# Reading a minibinder interface on a DUF7793 protein, edit by edit

The surface in question is a largely hydrophobic patch on a DUF7793 domain-containing protein from Oceanospirillales. It is formed by helices and a neighbouring loop, and a 64-residue minibinder covers it with two helices of its own.

Target: MAMGDRPVSWLTEDGILCHDLTGYRHLSMDLIRYLSRQHVLLTDGRPARVMVLADDLLTVDFEVQLFASRAWVSKLIASLAVVCHSFVIQHLTSMFISYHAPSYPVRVFTCRQEAEDWSRSVTEPDKR

Starting binder: MKTRKEKLLEPMEELLDEMEKKGVPKEYAENFLEYLKHYSKPFKNNPRFEEVFERAKRLLRRLQ

Modelled complex:
């Protein structure tokens, strides 16, 4: 995580957990640990549909994909929408899905509204 | 039907194809090579993966 800079995270009225990574070029383990803590704080440790605004993201630590596939993390994520235009991030996401096979649906979007609409279509985790 | 390893090779190859064709900053190739290093053990003796790995190393040398 960059010292002095922190991404903005919030919970929508519809219960979608949003992380705005504008200005972040790299998703490091320090950054993902910070986002995980925000998840727990904002949702009281409950599962949530997650949307990440990642238009500036260029690279991702390999260990982040391992982290995101761990059982306890997967239990907190009902769905993951990634908003980006980067072909690198699109393909890294495909590698994540193909090799780690997370238990939650993952989709990439270039339009934030489509990502929000998709996230709302996923069944709210508290009603499972 | 493709195995999980075969499904991983496709996006690796596609990403490498695009990086070679479009040209990318060196950092992108460095990040990708780190991913390939982590996969070298599970893909041990896989000729398709070995070719991807060699292509990625060549790409990084050209960008330096």
């Amino acid at each position: 995580m960059a010292m002095g800079d922190r991404p903005v995270s919030w919970l929508t009225e519809d219960g979608i957990l949003c992380h705005d990574l504008t200005g972040y070029r790299h998703l490091s383990m320090d950054l993902i640990r910070y986002l995980s803590r925000q998840h727990v704080l904002l949702t009281d440790g409950r599962p949530a549909r997650v949307m990440v605004l990642a238009d500036d993201l260029l690279t991702v630590d390999f260990e982040v994909q391992l982290f995101a596939s761990r059982a306890w993390v997967s239990k907190l994520i009902a769905s993951l929408a990634v908003v980006c235009h980067s072909f690198v991030i699109q393909h890294l996401t495909s590698m994540f899905i193909s090799y780690h096979a997370p238990s939650y649906p993952v989709r990439v979007f270039t339009c934030r509204q489509e990502a929000e609409d998709w996230s709302r279509s996923v069944t709210e985790p508290d009603k499972r | 039907m493709k195995t999980r390893k075969e499904k991983l090779l496709e996006p690796m190859e596609e990403l490498l194809d695009e990086m070679e064709k479009k040209g990318v900053p060196k950092e992108y190739a460095e990040n990708f090579l780190e991913y390939l290093k982590h996969y070298s053990k599970p893909f041990k003796n896989n000729p398709r993966f070995e070719e991807v790995f060699e292509r990625a190393k060549r790409l990084l040398r050209r960008l330096q």

Binder helix 1 runs along the target's F87, H91, M95 and Y99, while helix 2 covers target residues L58 to F62 and reaches Q65 and L92. Every structure and effect here comes from computational prediction, with nothing measured. Each variant is built on, and compared with, the best design so far, called the reference.

## 1. R4→P and E14→S

This pair is predicted to be affinity-neutral. Binder position 4 loses its contact with target Y99, and the short S14 only grazes target H91, where glutamate rested. Both helix 1 contacts look dispensable at this stage, and the starting design remains the reference.

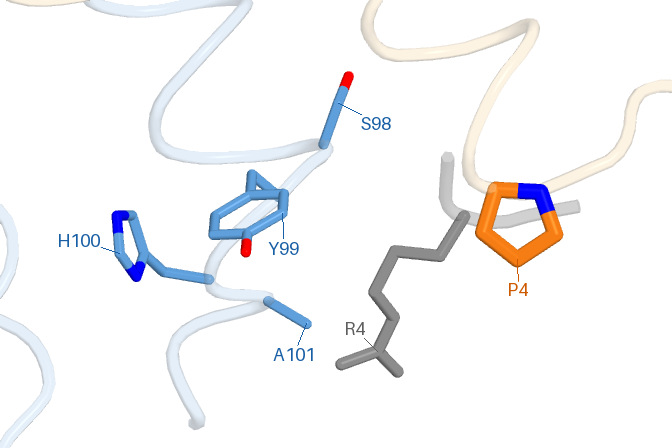
R4→P near target S98, Y99, H100 and A101, with the old side chain gray, the new one orange and target residues blue. Throughout, dashed lines are the polar contacts of just the one model drawn; the text follows the consensus of the predictions, so the two can differ.

## 2. R4→V and E18→N

Were the binder to take on these edits, the expected result would be a loss of binding. R4 originally lies against target Y99 and E18 against target F87, but the variant cannot be placed reliably. Valine and asparagine are both shorter and less helix-friendly than what they replace, which may contribute.

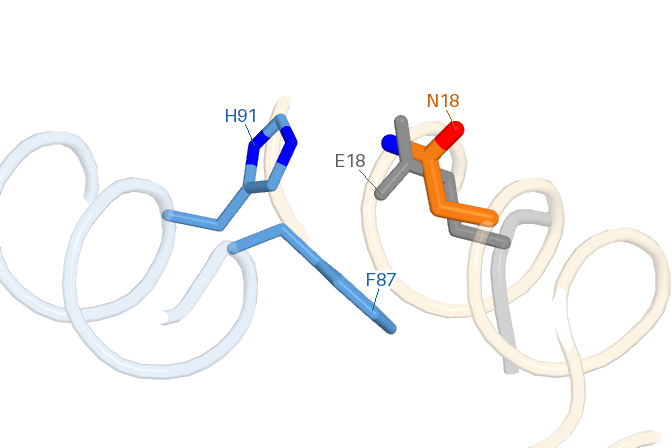
E18→N beside target F87 and H91.

## 3. L15→Q and Y35→M

For this variant, predicted affinity falls sharply. In the reference, L15 sits against target F87, V88 and H91. Binder Y35 hydrogen-bonds to the target's V60 backbone and touches V60, D61, F62, Q65, L92 and M95. No dependable complex emerges, plausibly because one edit makes a greasy contact polar while the other removes both ring and hydroxyl.

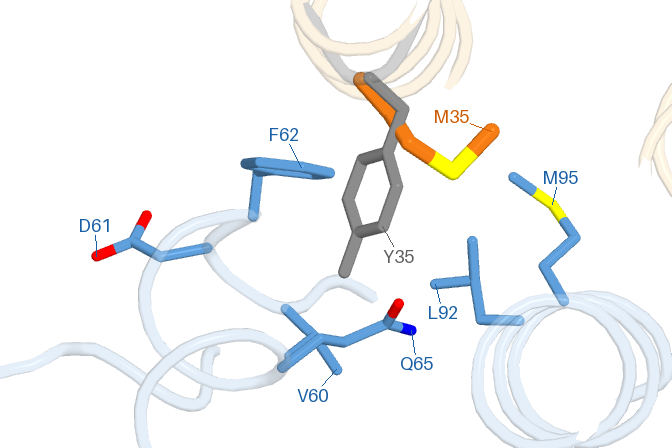
Y35→M laid onto the reference pose, among target V60, D61, F62, Q65, L92 and M95.

## 4. E18→V and M19→F

The computed binding outlook here is negative. Both original side chains lean on target F87, and the variant's placement is uncertain. Extra hydrophobicity beside an aromatic ring sounds attractive, but these stiffer replacements may fit it less readily than the flexible originals.

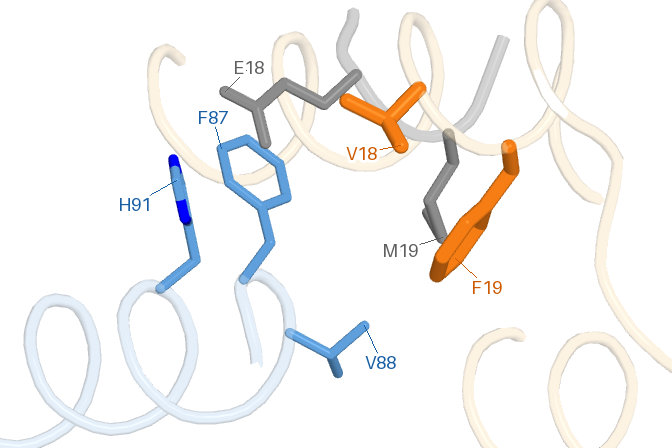
M19→F and E18→V near target F87, V88 and H91.

## 5. K22→E and Y35→N

These edits yield a looser binder in the prediction. K22, which touches target F87, has its charge reversed, and asparagine is probably too short to span the tyrosine's site between target V60 and M95. With no trustworthy pose, the new contacts are unknown.

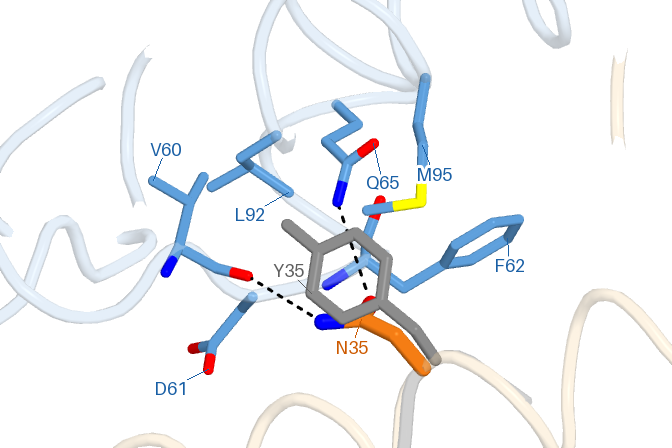
Y35→N with target V60, D61, F62, Q65, L92 and M95.

## 6. H38→G and Y39→F

The modelled effect of this pair is affinity-neutral. G38 gives up most of the histidine's contact with target F62, but F39 still meets target F62 and Y99, and binder L15 picks up target M95. The ring at 39 apparently suffices here without its hydroxyl. The reference is unchanged.

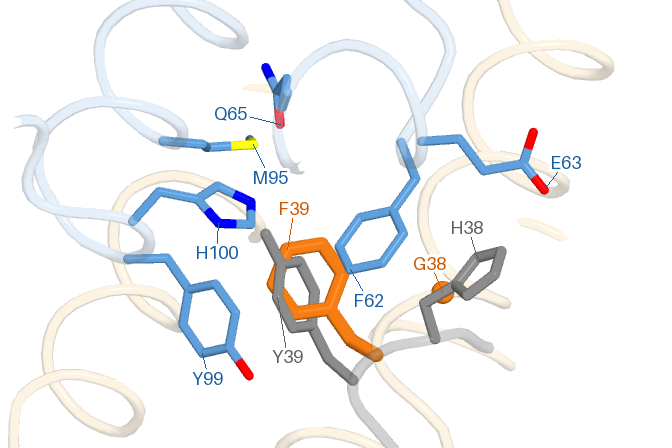
Y39→F and H38→G beside target F62, E63, Q65, M95, Y99 and H100.

## 7. P11→V and E14→S

With these two edits, the expected result is a large improvement in binding. V11 keeps the proline's contacts with target S94 and M95 and adds H91, while S14 now hydrogen-bonds to that same histidine. Binder R4 also reaches target A101, and binder L8 reaches target S98.

Replacing a mid-helix proline restores a backbone NH, so helix 1 may seat better. E14→S brought no gain in variant 1, which suggests the valine matters, although it is never tested alone. Both edits carry forward into the new reference.

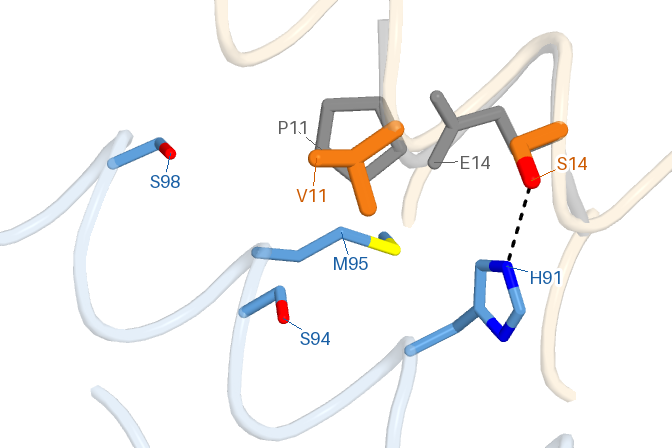
P11→V and E14→S against target H91, S94, M95 and S98.

## 8. L8→E and S14→R

Affinity is predicted to fall steeply for this variant, and its binding mode is unresolved. Glutamate puts a charge where leucine met target M95, S98 and Y99, while arginine replaces the small serine bonded to target H91. Either could account for the loss.

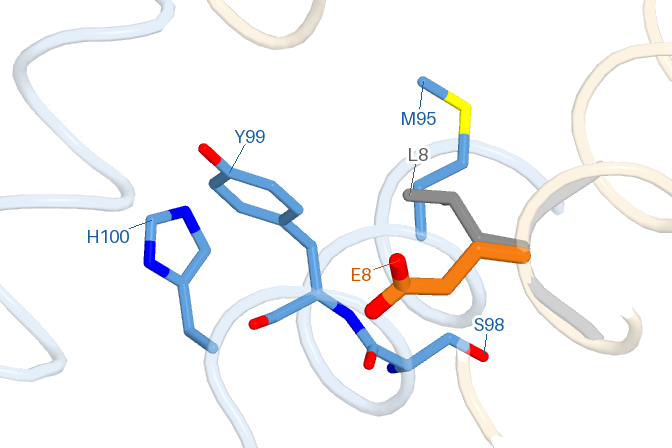
L8→E laid onto the reference pose, near target M95, S98, Y99 and H100.

## 9. L8→Y and Y35→T

The predicted outlook for binding is strongly negative, again without a credible pose. Tyrosine may crowd the leucine's spot by target M95 and Y99. Threonine has a hydroxyl, but probably lacks the reach for Y35's hydrogen bonds, which in this reference go to both the V60 backbone and Q65 of the target.

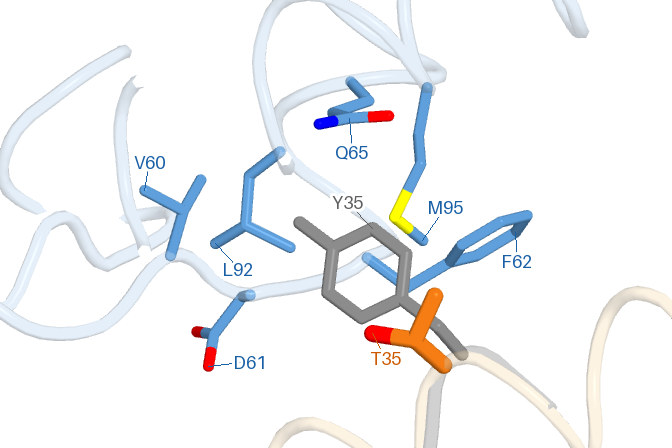
Y35→T laid onto the reference pose, among target V60, D61, F62, Q65, L92 and M95.

## 10. R4→H and Y35→D

Applied to the reference, this pair is expected to give a much looser binder. H4 trades contact with target A101 for a hydrogen bond to the target's S98 backbone, while D35 merely brushes target V60, F62 and Q65.

Binder V11 and S14 both lose target H91, and L15 loses target F87. A few new contacts, including binder Y28 with target L92, do not compensate. A short, charged residue in the tyrosine's place seems to unsettle both helices.

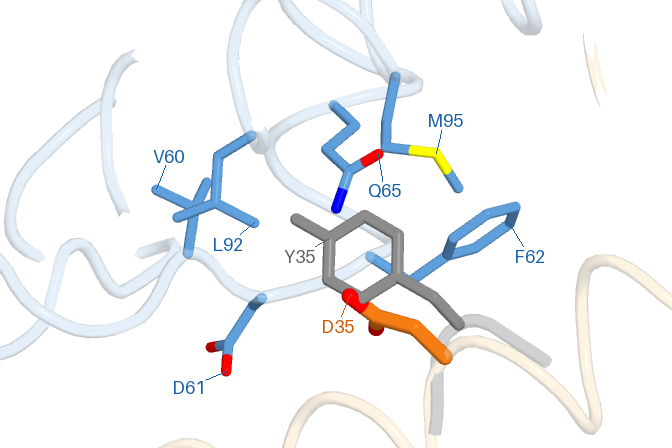
Y35→D with target V60, D61, F62, Q65, L92 and M95.

## 11. L8→V and E27→R

The prediction marks this pair as strongly affinity-reducing. V8 keeps target S98 and Y99 but loses M95. In the reference, binder E27 forms a salt bridge with target R25; arginine cannot, and only skims target T59. Lost hydrophobic contact and lost charge pairing are both plausible causes.

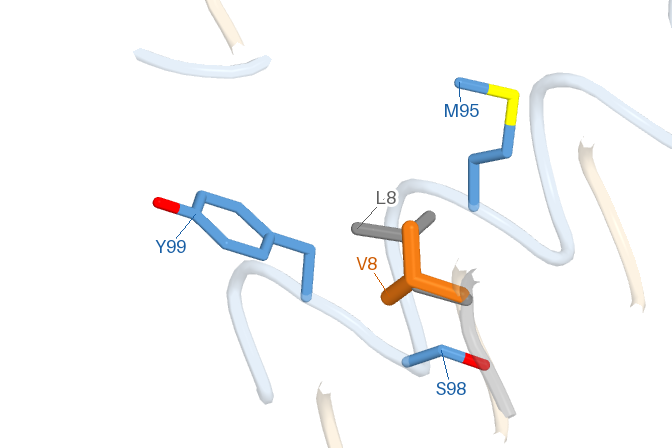
L8→V beside target M95, S98 and Y99.

## 12. L15→M and F32→Y

Were the binder to adopt these edits, essentially no change in binding would be expected. M15 keeps target H91 but swaps F87 and V88 for L92 and M95, and Y32 touches target M95 as phenylalanine did. Binder Y39 gains hydrogen bonds to target Q65 and H100, while Y35 loses its Q65 bond and M95 contact. The exchanges appear to cancel, and neither edit is kept.

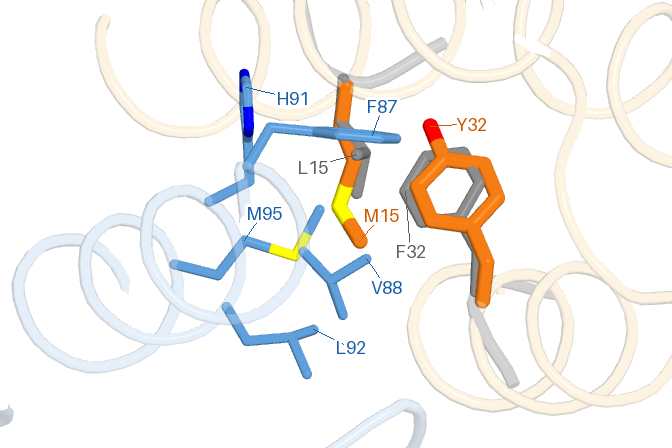
L15→M and F32→Y near target F87, V88, H91, L92 and M95.

## 13. L15→S and Y35→F

Computed affinity falls for this variant. S15 hydrogen-bonds to target H91 but abandons F87 and V88, and binder V11 and S14 lose their hold on H91. F35 retains target V60, F62, Q65 and L92, yet cannot make either of the tyrosine's hydrogen bonds. New bonds from binder E18 to target H91 and binder Y39 to target Q65 seem a poor substitute.

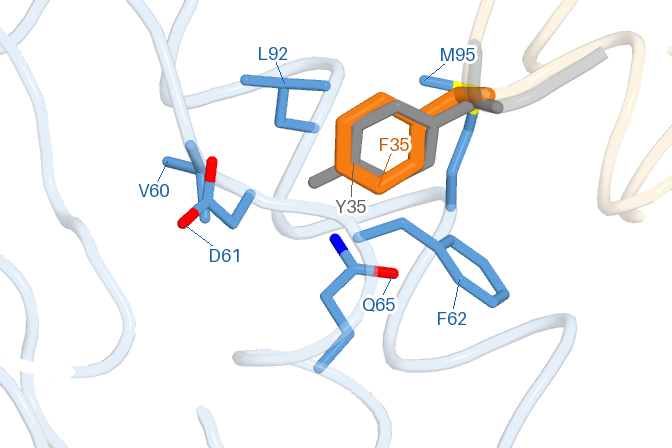
Y35→F among target V60, D61, F62, Q65, L92 and M95.

## 14. L8→A and E18→R

The modelled binding outlook is positive. A8 still touches target M95 and Y99, though not S98, and R18 rests on target F87 as glutamate did. Binder K7 now meets target S98, F43 meets target Y99, and Y39 hydrogen-bonds to target H100. In exchange, binder R4 loses target A101, N31 its bond to the target's V60 backbone, and F32 its contact with target M95.

Compact, helix-friendly alanine may let its neighbours settle onto the target, and arginine is well suited to an aromatic face, but the credit cannot be divided. Both edits join the reference.

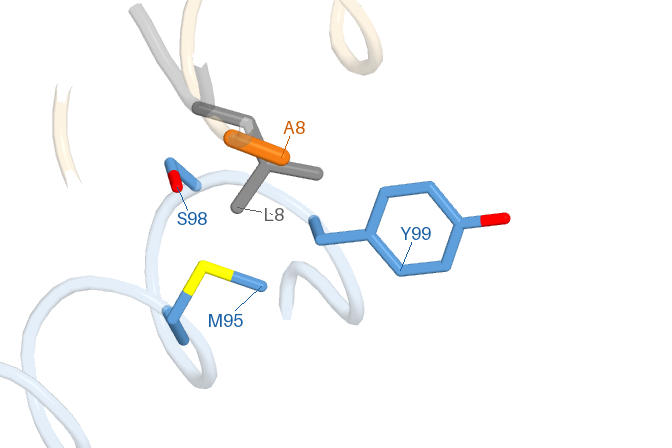
L8→A against target M95, S98 and Y99.

## 15. R4→P and Y35→W

Together these are predicted to yield a far looser binder. P4 keeps only a faint touch on target S98 and Y99, and binder K7 loses S98. W35 holds target L92 and M95 but loses F62 and Q65, hydrogen bond included. Since R4→P was tolerated in variant 1, albeit in another background, a poorly fitting tryptophan is the likelier cause.

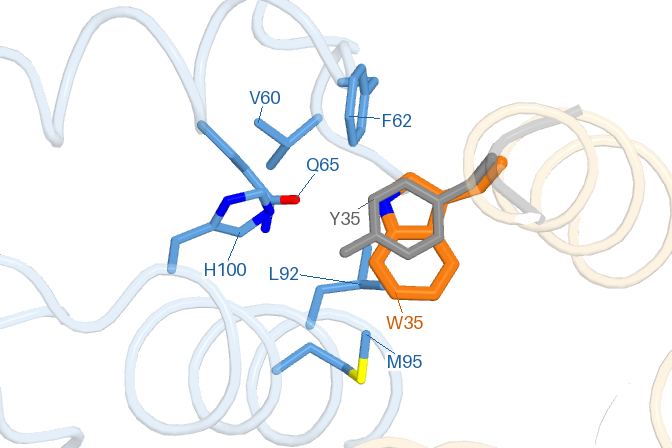
Y35→W with target V60, F62, Q65, L92, M95 and H100.

## 16. A8→T and L15→Y

This pair comes out as strongly affinity-reducing in the model. The binder shifts: Y15 lands on target F62, away from the leucine's F87, V88 and H91, and T8 has no lasting contact where alanine met target M95 and Y99. Binder K7, M12 and Y39 lose interactions too. The large ring may simply not fit the original site.

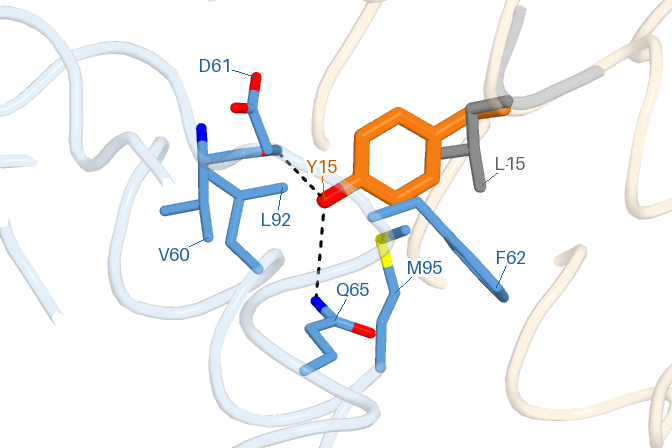
L15→Y with the old binder laid onto the new pose, near target V60, D61, F62, Q65, L92 and M95.

## 17. L15→R and H38→L

With these edits, a large loss of binding is expected, and no convincing placement is found. Arginine brings a charge to the leucine's site by target F87 and V88, while L38 replaces a histidine touching target F62. Position 38 accepted glycine in variant 6, so suspicion falls mainly on the arginine.

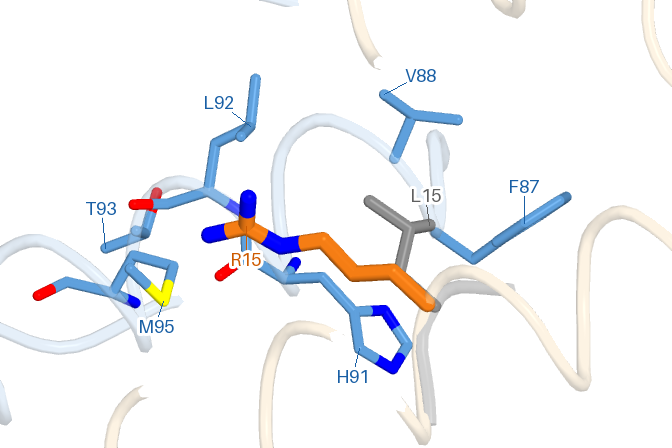
L15→R laid onto the reference pose, beside target F87, V88, H91, L92, T93 and M95.

## 18. L15→I and Y28→K

For this variant, predicted affinity drops a long way, leaving no reliable pose to inspect. Isoleucine stays hydrophobic but branches closer to the backbone than leucine. Lysine removes a ring that covers target L58 and V88. Both positions touch V88, so the edits may disturb the same patch.

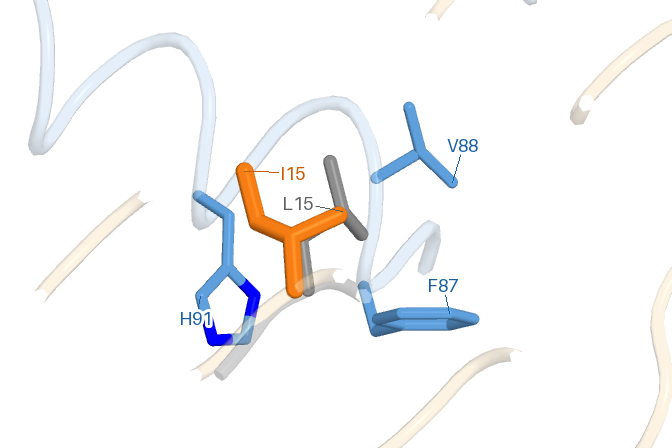
L15→I near target F87, V88 and H91.

## What this target wants from a binder

The best design is variant 14, carrying L8→A, P11→V, E14→S and E18→R. Its interface is confidently modelled, and it is predicted to bind far better than the start.

Final binder: MKTRKEKALEVMESLLDRMEKKGVPKEYAENFLEYLKHYSKPFKNNPRFEEVFERAKRLLRRLQ

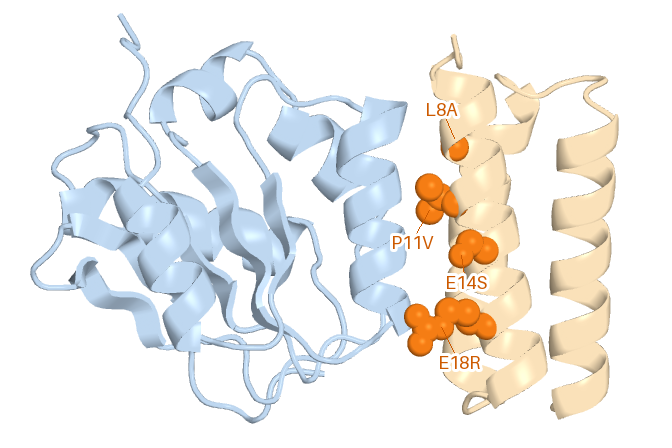
The whole final complex, with the target pale blue, the binder pale orange and side chains that differ from the start as orange spheres.

Since edits always come in pairs, preferences at single positions are inferences. On helix 2, the predictions favor tyrosine at binder position 35, with its ring against target F62, L92 and M95 and its hydroxyl bonded to Q65. Every variant replacing it fares worse, even with another aromatic. They also favor keeping Y28 over target L58 and V88, and a ring at 39 near target F62 and Y99.

On helix 1, they favor leucine at 15 against target F87, V88 and H91, with methionine tolerated. Valine at 11 with serine at 14 suits the surface around target H91. Alanine at 8, by target M95 and Y99, does well together with arginine at 18 on target F87.

The predictions argue against polar, charged or bulky residues at binder position 15, and against charged, aromatic or beta-branched ones at 8. Reversing the charge of binder E27 near target R25 also looks risky, whereas positions 4 and 38 appear more forgiving.